# Minibinder mutations at the surface of Immunity protein 50

The target is the bacterial Immunity protein 50.

Target sequence: MEGRNMKWFEKAIGKEKIIYMFNGNIDVNEIYLHKILFYDYTLTIFFHILNIPQEFPKKWNDNDFNAISMQLSFSDVNYFNVHGKNLFNKIGKLNISVDNNIVKMNFAGDDVNIICESDFYFIDNITPNFINIEESIN

Starting minibinder: MTLRELERQFLESILDHLIDRQAAIAAAIREARNNPGGSAEEIEYLEEPARRMRARYERIERLLQ

This is the structural model for those sequences.
Amino acid sequence: MEGRNMKWFEKAIGKEKIIYMFNGNIDVNEIYLHKILFYDYTLTIFFHILNIPQEFPKKWNDNDFNAISMQLSFSDVNYFNVHGKNLFNKIGKLNISVDNNIVKMNFAGDDVNIICESDFYFIDNITPNFINIEESIN
Amino acid sequence: MTLRELERQFLESILDHLIDRQAAIAAAIREARNNPGGSAEEIEYLEEPARRMRARYERIERLLQ
């Protein structure tokens, strides 16, 4: 870690998925937020990454895909805030860090900002997907 | 579809998420145990979320019965 910034997935439960599938080379600097779910002190976010990394599971080439869809969960949430204007543009940067055993998440978009503090976070699911981004804009 | 059917579908999806999280924790514990430089601190850190996910699973499962 010395000499580099912490990777967004580094403290996630399930981080092995990122290492296995992408050799650790997938970022969340531009994500397309699709859905959020808050239930039982757990925040789950569903988003797409359209910048396909060079390395990905070879089996994914069996079908066409234009996006990587991810599901992340933040468990035992003790702070949760969503602030939005217009709510039509859900493109933004996902920031995750762990400080004093508190997981701090921020989704920073032009129209939507989400802040979450929790005890743990998970990489729940990662799948190739074929999505129609144009319909979400219009 | 009825409201009761929708509620059941929602709770079942929550159980599916909890199953996935429990599996992720189990895999992380196996990784930590099999690592030659493995840390007892890492394994102990993972036991708390495992206990919490199991308790949540059992609670939601009871709501479906």

All structures here were predicted, and every effect on binding is a computed judgment of the modelled interface rather than a measurement.

## 1. E48->A

The mutation E48->A, in the binder's second helix, was disfavored by the calculation. The glutamate had rested against F120 on a target strand, whereas the alanine made no lasting contact with the target. Although glutamate is charged at its tip, its methylene groups can cover part of an aromatic ring, and losing that cover may explain the result. The starting sequence remained the working design.

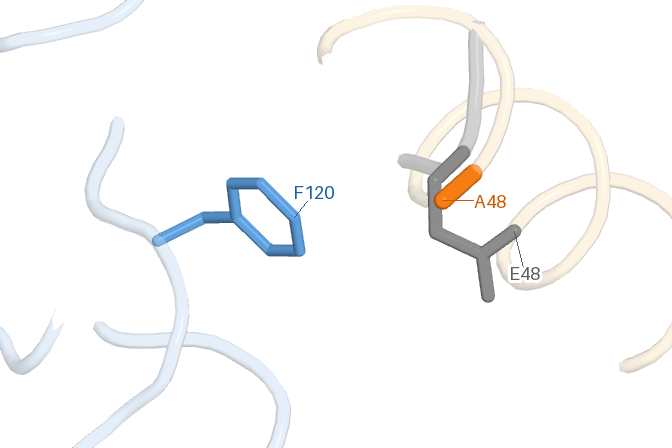
E48->A beside target F120, with the old side chain in gray, the new one in orange and target residues in blue. The close-ups each come from a single predicted structure, whose polar contacts are dashed; the text follows the consensus of the predictions, so the two can differ.

## 2. L11->M/R56->Y

With L11->M/R56->Y, the binder was predicted to bind far worse. L11, in the first helix, had only grazed target Y39. R56, in the second, had formed a hydrogen bond to target S75 and a salt bridge to target D76. Tyrosine lacks the positive charge and puts a rigid ring among these polar groups, which may have been the difficulty. However, the complex could not be modelled reliably, and the effects of the two mutations could not be separated.

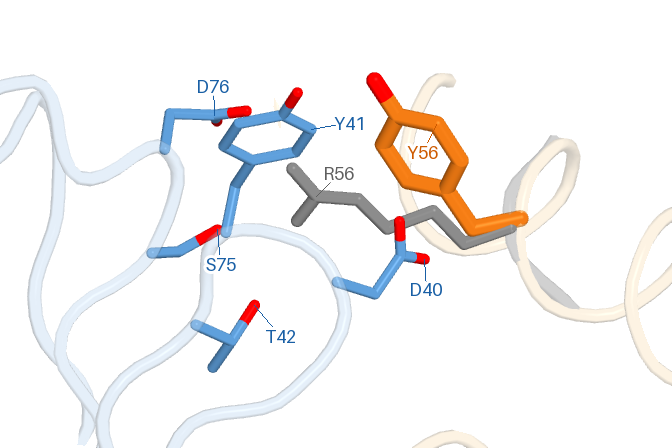
R56->Y near target D40, S75 and D76, with the variant laid onto the earlier design's pose.

## 3. L11->D/M53->Q

The calculation disfavored L11->D/M53->Q. Aspartate 11 brushed target Y39 as the leucine had, and glutamine 53, in the second helix, kept the methionine's contact with target F122. Binder E31 even gained a hydrogen bond to target Y20. The contacts alone therefore did not explain the decline, although both mutations put polar groups beside aromatic rings, where hydrophobic side chains are generally cheaper to bury.

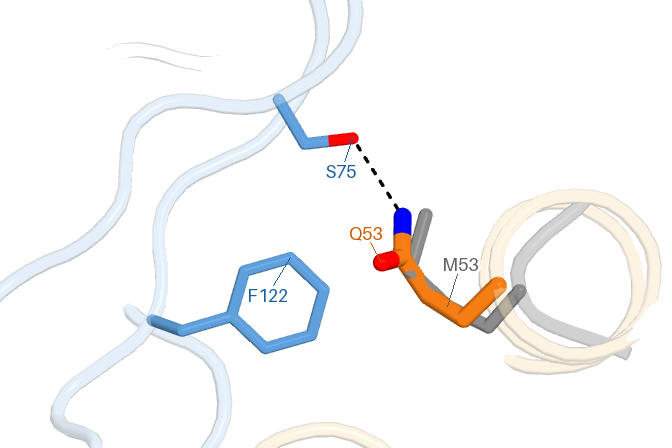
M53->Q with target S75 and F122.

## 4. R52->H

The design carrying R52->H was predicted to bind worse. From the second helix, the arginine had lain against target D76 and F120 and formed salt bridges with D76 and D119. Histidine retained the F120 contact and hydrogen-bonded to D76, but the salt bridges disappeared.

The changes spread well beyond this position. Binder F10, Y45 and L46 lost their contacts with target L37, F120 and I13, respectively, while binder I14, H17 and E31 found new ones with target D40, Y39 and E16. This suggests that the binder had shifted, so the cost need not have come from the lost charge alone.

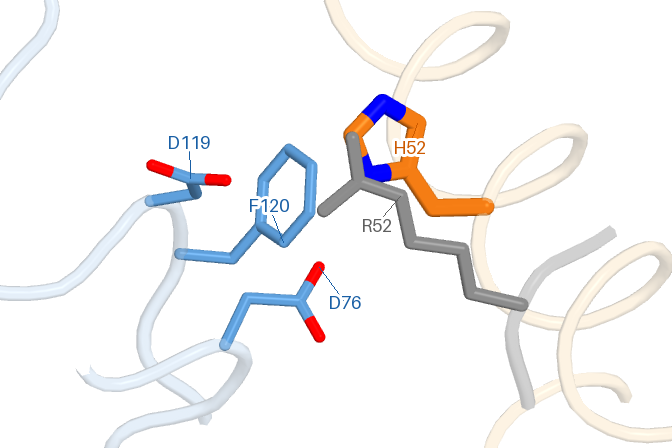
R52->H among target D76, D119 and F120.

## 5. R21->K/R52->S

The pair R21->K/R52->S was also disfavored by the calculation. R21, in the first helix, had reached across the target's strands, hydrogen-bonding to T44 and S73, lying against S73 and F122, and forming a salt bridge with D124. Lysine preserved much of this but lost the bond to T44, in keeping with an amino group's narrower reach compared with arginine's broad guanidinium.

Serine 52 offered only a hydrogen bond to target D76. Elsewhere, binder F10 parted from target L37 and Y39, and binder R59 lost its salt bridge to target D40. This design could not show which mutation was responsible.

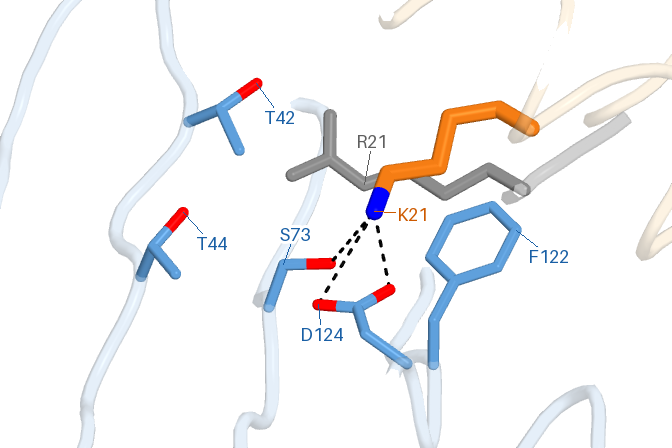
R21->K with target T44, S73, F122 and D124.

## 6. R21->Y

On its own, R21->Y gave a binder predicted to bind worse. The tyrosine lay against target T42, S73 and F122 and hydrogen-bonded to S73, but it replaced neither the bond to T44 nor the salt bridge with D124. Binder I14 and H17 gained contacts around target D40 and Y39, while binder F10, R52 and R56 lost some of theirs. Together with the lysine design, this suggests that the site suits arginine's combination of charge and multiple hydrogen-bond donors.

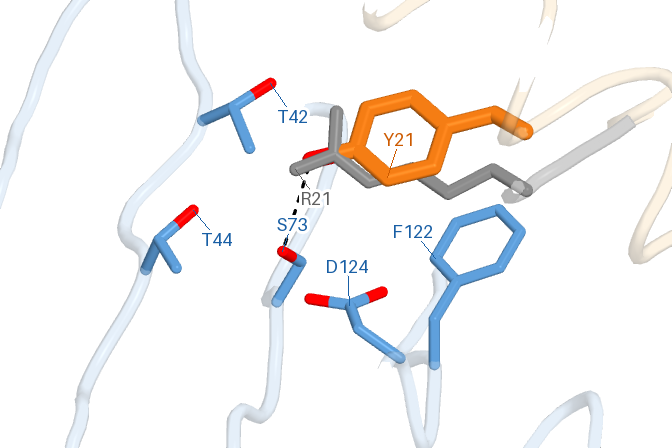
R21->Y with target T42, T44, S73, F122 and D124.

## 7. P49->Y

The mutation P49->Y was strongly disfavored by the calculation. This proline in the second helix had nestled against target F120 and the loop residue I13. With tyrosine, no dependable binding arrangement emerged. A plausible inference is that the helix approaches the target too closely here to admit a large ring.

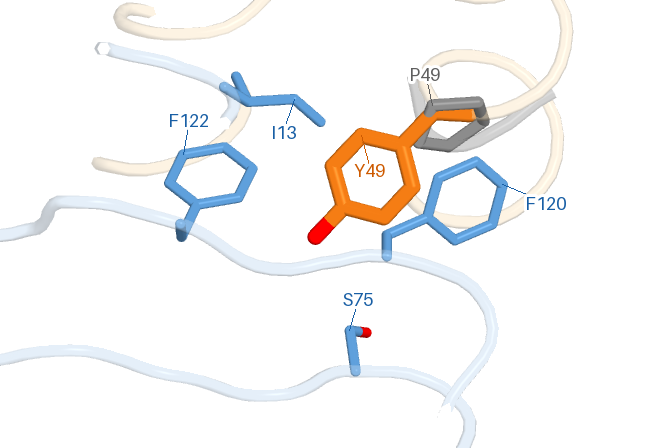
P49->Y near target I13, F120 and F122.

## 8. P49->F/R59->V

The binder with P49->F/R59->V was predicted to bind far worse, and its placement on the target was again uncertain. Phenylalanine brought nearly the same bulk as tyrosine, without the hydroxyl. Valine 59, farther along the second helix, could not reproduce the arginine's salt bridge with target D40. Crowding at position 49 would account for both this design and the last, leaving the separate value of R59 unknown.

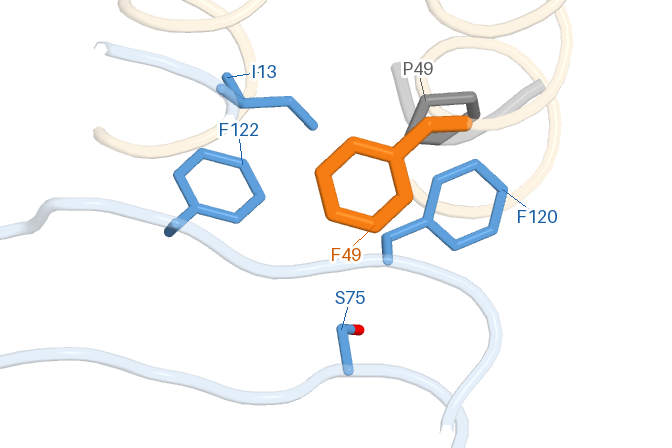
P49->F near target I13, F120 and F122.

## 9. Y45->H/R56->K

Y45->H/R56->K left predicted binding about the same. Y45, in the second helix, had touched target F120, while histidine had no persistent partner. Lysine 56 kept the salt bridge with target D76 and exchanged the hydrogen bond to S75 for one to the backbone of target D40. Either both mutations were tolerated or their effects offset each other. The working design was still the starting sequence.

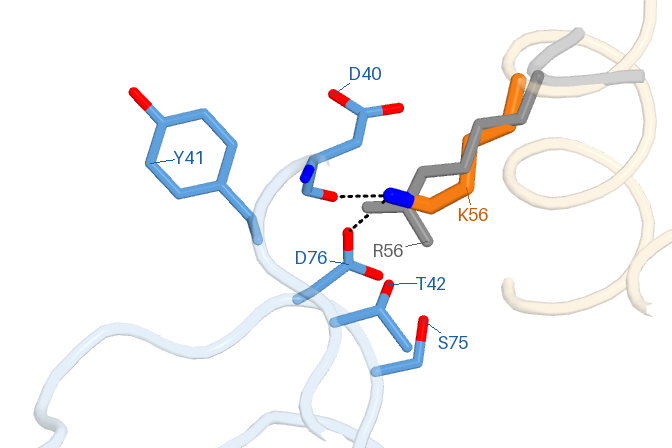
R56->K with target D40, S75 and D76.

## 10. H17->Q/R52->S

The calculation favored H17->Q/R52->S, and this became the working design. In the first helix, H17 had hydrogen-bonded to target Q71, whereas glutamine only skimmed Q71 and T44. Serine 52 gave up the arginine's salt bridges and F120 contact for a hydrogen bond to target D76. Binder R56 traded its bond to target S75 for one to the backbone of D40, and binder E48 now sat close to target D119, a like charge.

These contacts did not readily explain the gain. Because R52->S had also appeared in the disfavored design 5, neither mutation could take sole credit, but salt bridges from position 52 were evidently dispensable in this setting.

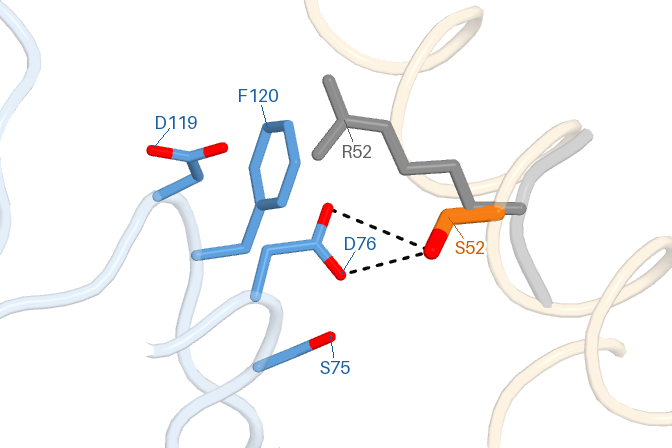
R52->S with target D76, D119 and F120.

## 11. E48->L/R56->K

Adding E48->L/R56->K produced a binder predicted to bind better, and both mutations were carried forward. Leucine 48 kept the contact with target F120 while removing the negative charge beside target D119. Lysine 56 maintained the salt bridge to target D76 and the bond to the D40 backbone, though not a bond the arginine had made to T42. Binder L46 lost touch with target I13.

Relief of charge repulsion is an attractive explanation, but the leucine was not tested alone. Alanine had also removed that charge in design 1, though there it lost the F120 contact, and R52 was still present to pair with D119.

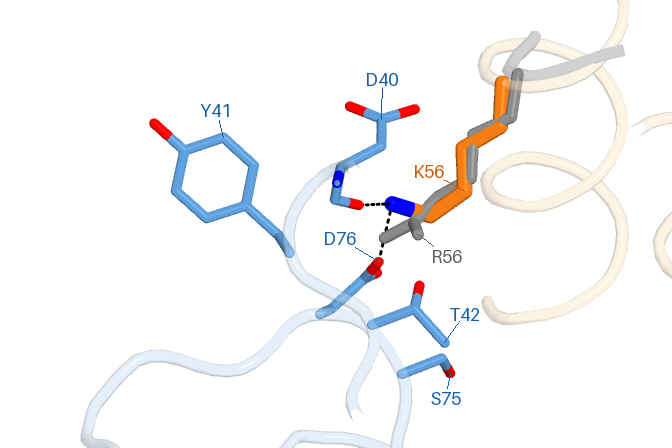
R56->K with target D40, T42 and D76.

## 12. P49->L

P49->L was strongly disfavored by the calculation. Leucine touched target F120 and F122 instead of I13 and F120. At the same time, binder L48 came away from F120 and binder S52 lost its hydrogen bond to target D76. The larger side chain seems to have wedged the helix away from its other partners, so even a nonaromatic hydrophobic group was probably too bulky here.

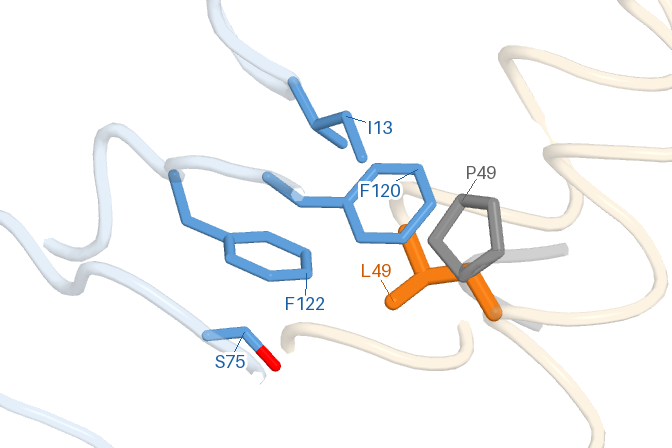
P49->L among target I13, F120 and F122.

## 13. P49->A

With P49->A, the binder was predicted to bind better, and it became the working design. Alanine touched only target F120, but its neighbors gained. Binder L46 returned to target I13, and binder Y45 reached target N101 and hydrogen-bonded to the backbone of D119.

A small side chain probably let the helix settle closer, consistent with the poor outcomes for tyrosine, phenylalanine and leucine. Alanine also restores the backbone NH that proline lacks, which may help the helix, although the larger residues would have done that too.

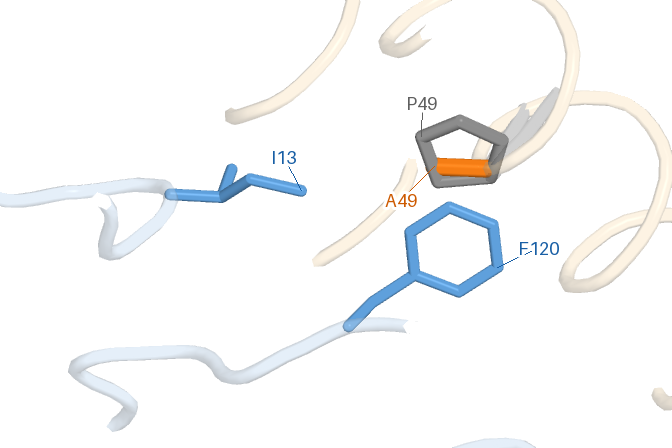
P49->A with target I13 and F120.

## 14. A27->V/L48->A

The calculation was essentially indifferent to A27->V/L48->A, and the pair was not kept. In the first helix, A27 had no regular target partner, and valine only brushed target E16. Binder E31 also came near the like charge of E16. Alanine 48 still touched target F120, unlike the alanine in design 1. This suggests that keeping that contact mattered more than the size of the side chain making it.

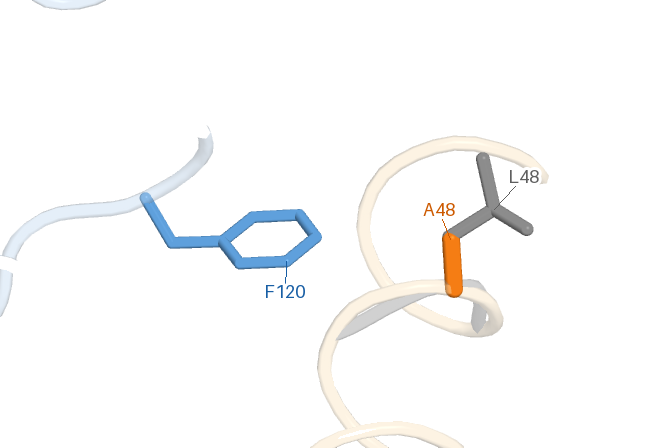
L48->A beside target F120.

## 15. K56->S/I60->S

Predicted binding was little changed by K56->S/I60->S, so the working design stood. Serine 56 lost the lysine's salt bridge to target D76 and its bond to the D40 backbone, retaining only a glancing contact with D40. I60, late in the second helix, had rested on target Y39, and serine hydrogen-bonded to that tyrosine instead. Binder L11 lost its own Y39 contact. The new bond may have offset the losses, but in any case a positive charge at position 56 was not essential in this combination.

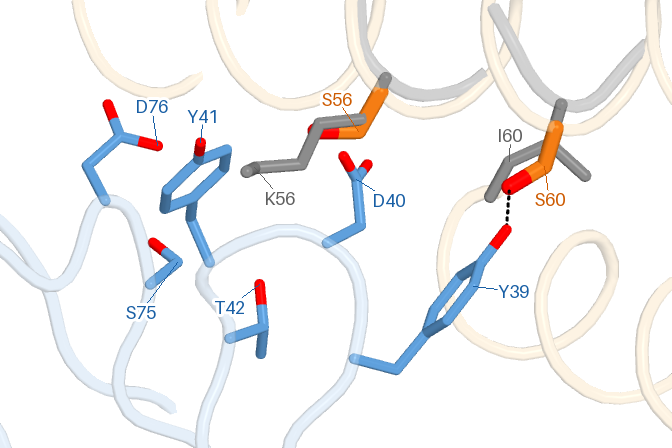
K56->S/I60->S with target Y39, D40 and D76.

## 16. Y45->V/I60->W

The design with Y45->V/I60->W was predicted to bind worse. Valine 45 still touched target F120 but lost the tyrosine's contact with N101 and its bond to the D119 backbone. Tryptophan 60 lay against target Y39 and D40 and hydrogen-bonded to D40, with which binder K56 also gained a salt bridge.

However, binder F10 lost target L37 and Y39, and binder L11 lost Y39. The large indole may have displaced the first helix, or the shorter residue at 45 may have loosened the fit. The design did not distinguish these possibilities.

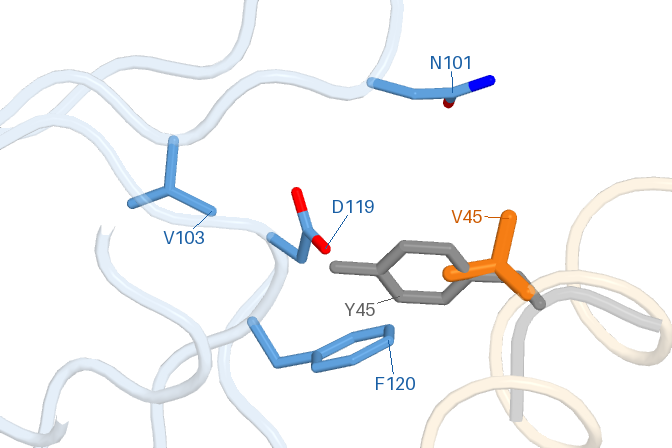
Y45->V near target N101, D119 and F120.

## 17. I25->Y

The calculation strongly disfavored I25->Y. From the first helix, the isoleucine had fitted against target I13 and F122, and the tyrosine variant could not be placed on the target with any assurance. As at position 49, an aromatic ring probably exceeded the available space, although its polar hydroxyl may also have suited the site poorly.

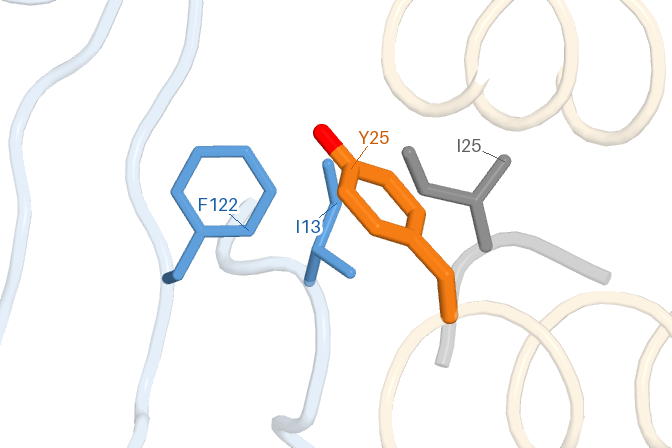
I25->Y with target I13 and F122.

## 18. A50->G

A50->G made no appreciable difference to predicted binding and was not kept. Neither residue at this position in the second helix engaged the target consistently. Glycine generally stabilizes helices less well than alanine, but no such cost was apparent in the modelled interface.

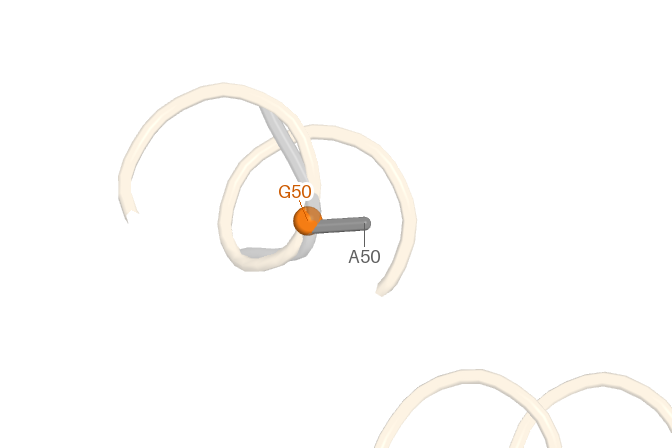
A50->G, with no target residue close enough to be drawn.

## What the target asks of a binder

The best design overall was design 13, carrying H17->Q/E48->L/P49->A/R52->S/K56 in place of R56. It was predicted to bind far better than the starting sequence, and its interface was modelled with confidence.

Final minibinder: MTLRELERQFLESILDQLIDRQAAIAAAIREARNNPGGSAEEIEYLELAARSMRAKYERIERLLQ

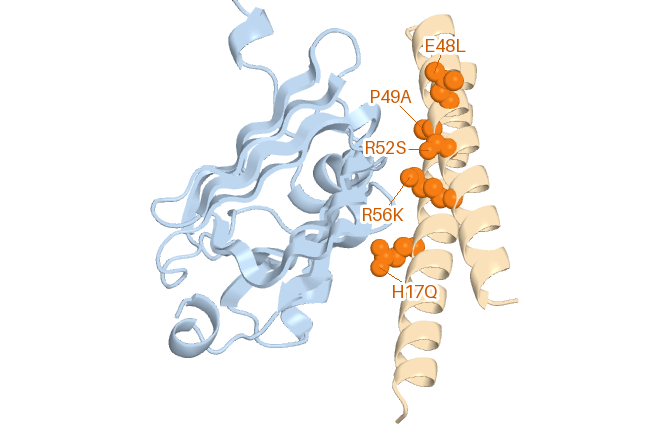
The final complex, with the target in pale blue, the binder in pale orange and side chains that differ from the start as orange spheres.

The predictions favor a close hydrophobic fit over target I13, F120 and F122, made by binder I25, Y45, L46, L48, A49 and M53. Size mattered most clearly at position 49, where alanine was preferred to proline and every larger residue tried was strongly disfavored. Isoleucine suited position 25 far better than tyrosine. At 48, leucine or alanine served when it touched F120, and neither places a negative charge beside target D119. Tyrosine at 45 added a bond to the D119 backbone, though its worth was never isolated.

Among the polar contacts, the predictions favor arginine at binder position 21, facing target S73, F122 and D124. In the final model, binder Q17 hydrogen-bonded to target Q71, binder S52 and K56 engaged target D76, and K56 and R59 engaged target D40. These acidic loop residues did not demand a positive partner at every position, since serine was accommodated at 52 and 56 in suitable combinations.

A second hydrophobic patch, target L37 and Y39, was covered by binder F10, with L11 and I60 also on Y39, and several disfavored designs lost F10 contacts there. The calculations thus argue against bulk at positions 25 and 49, and against gaining a local contact at the expense of the fit of the two helices.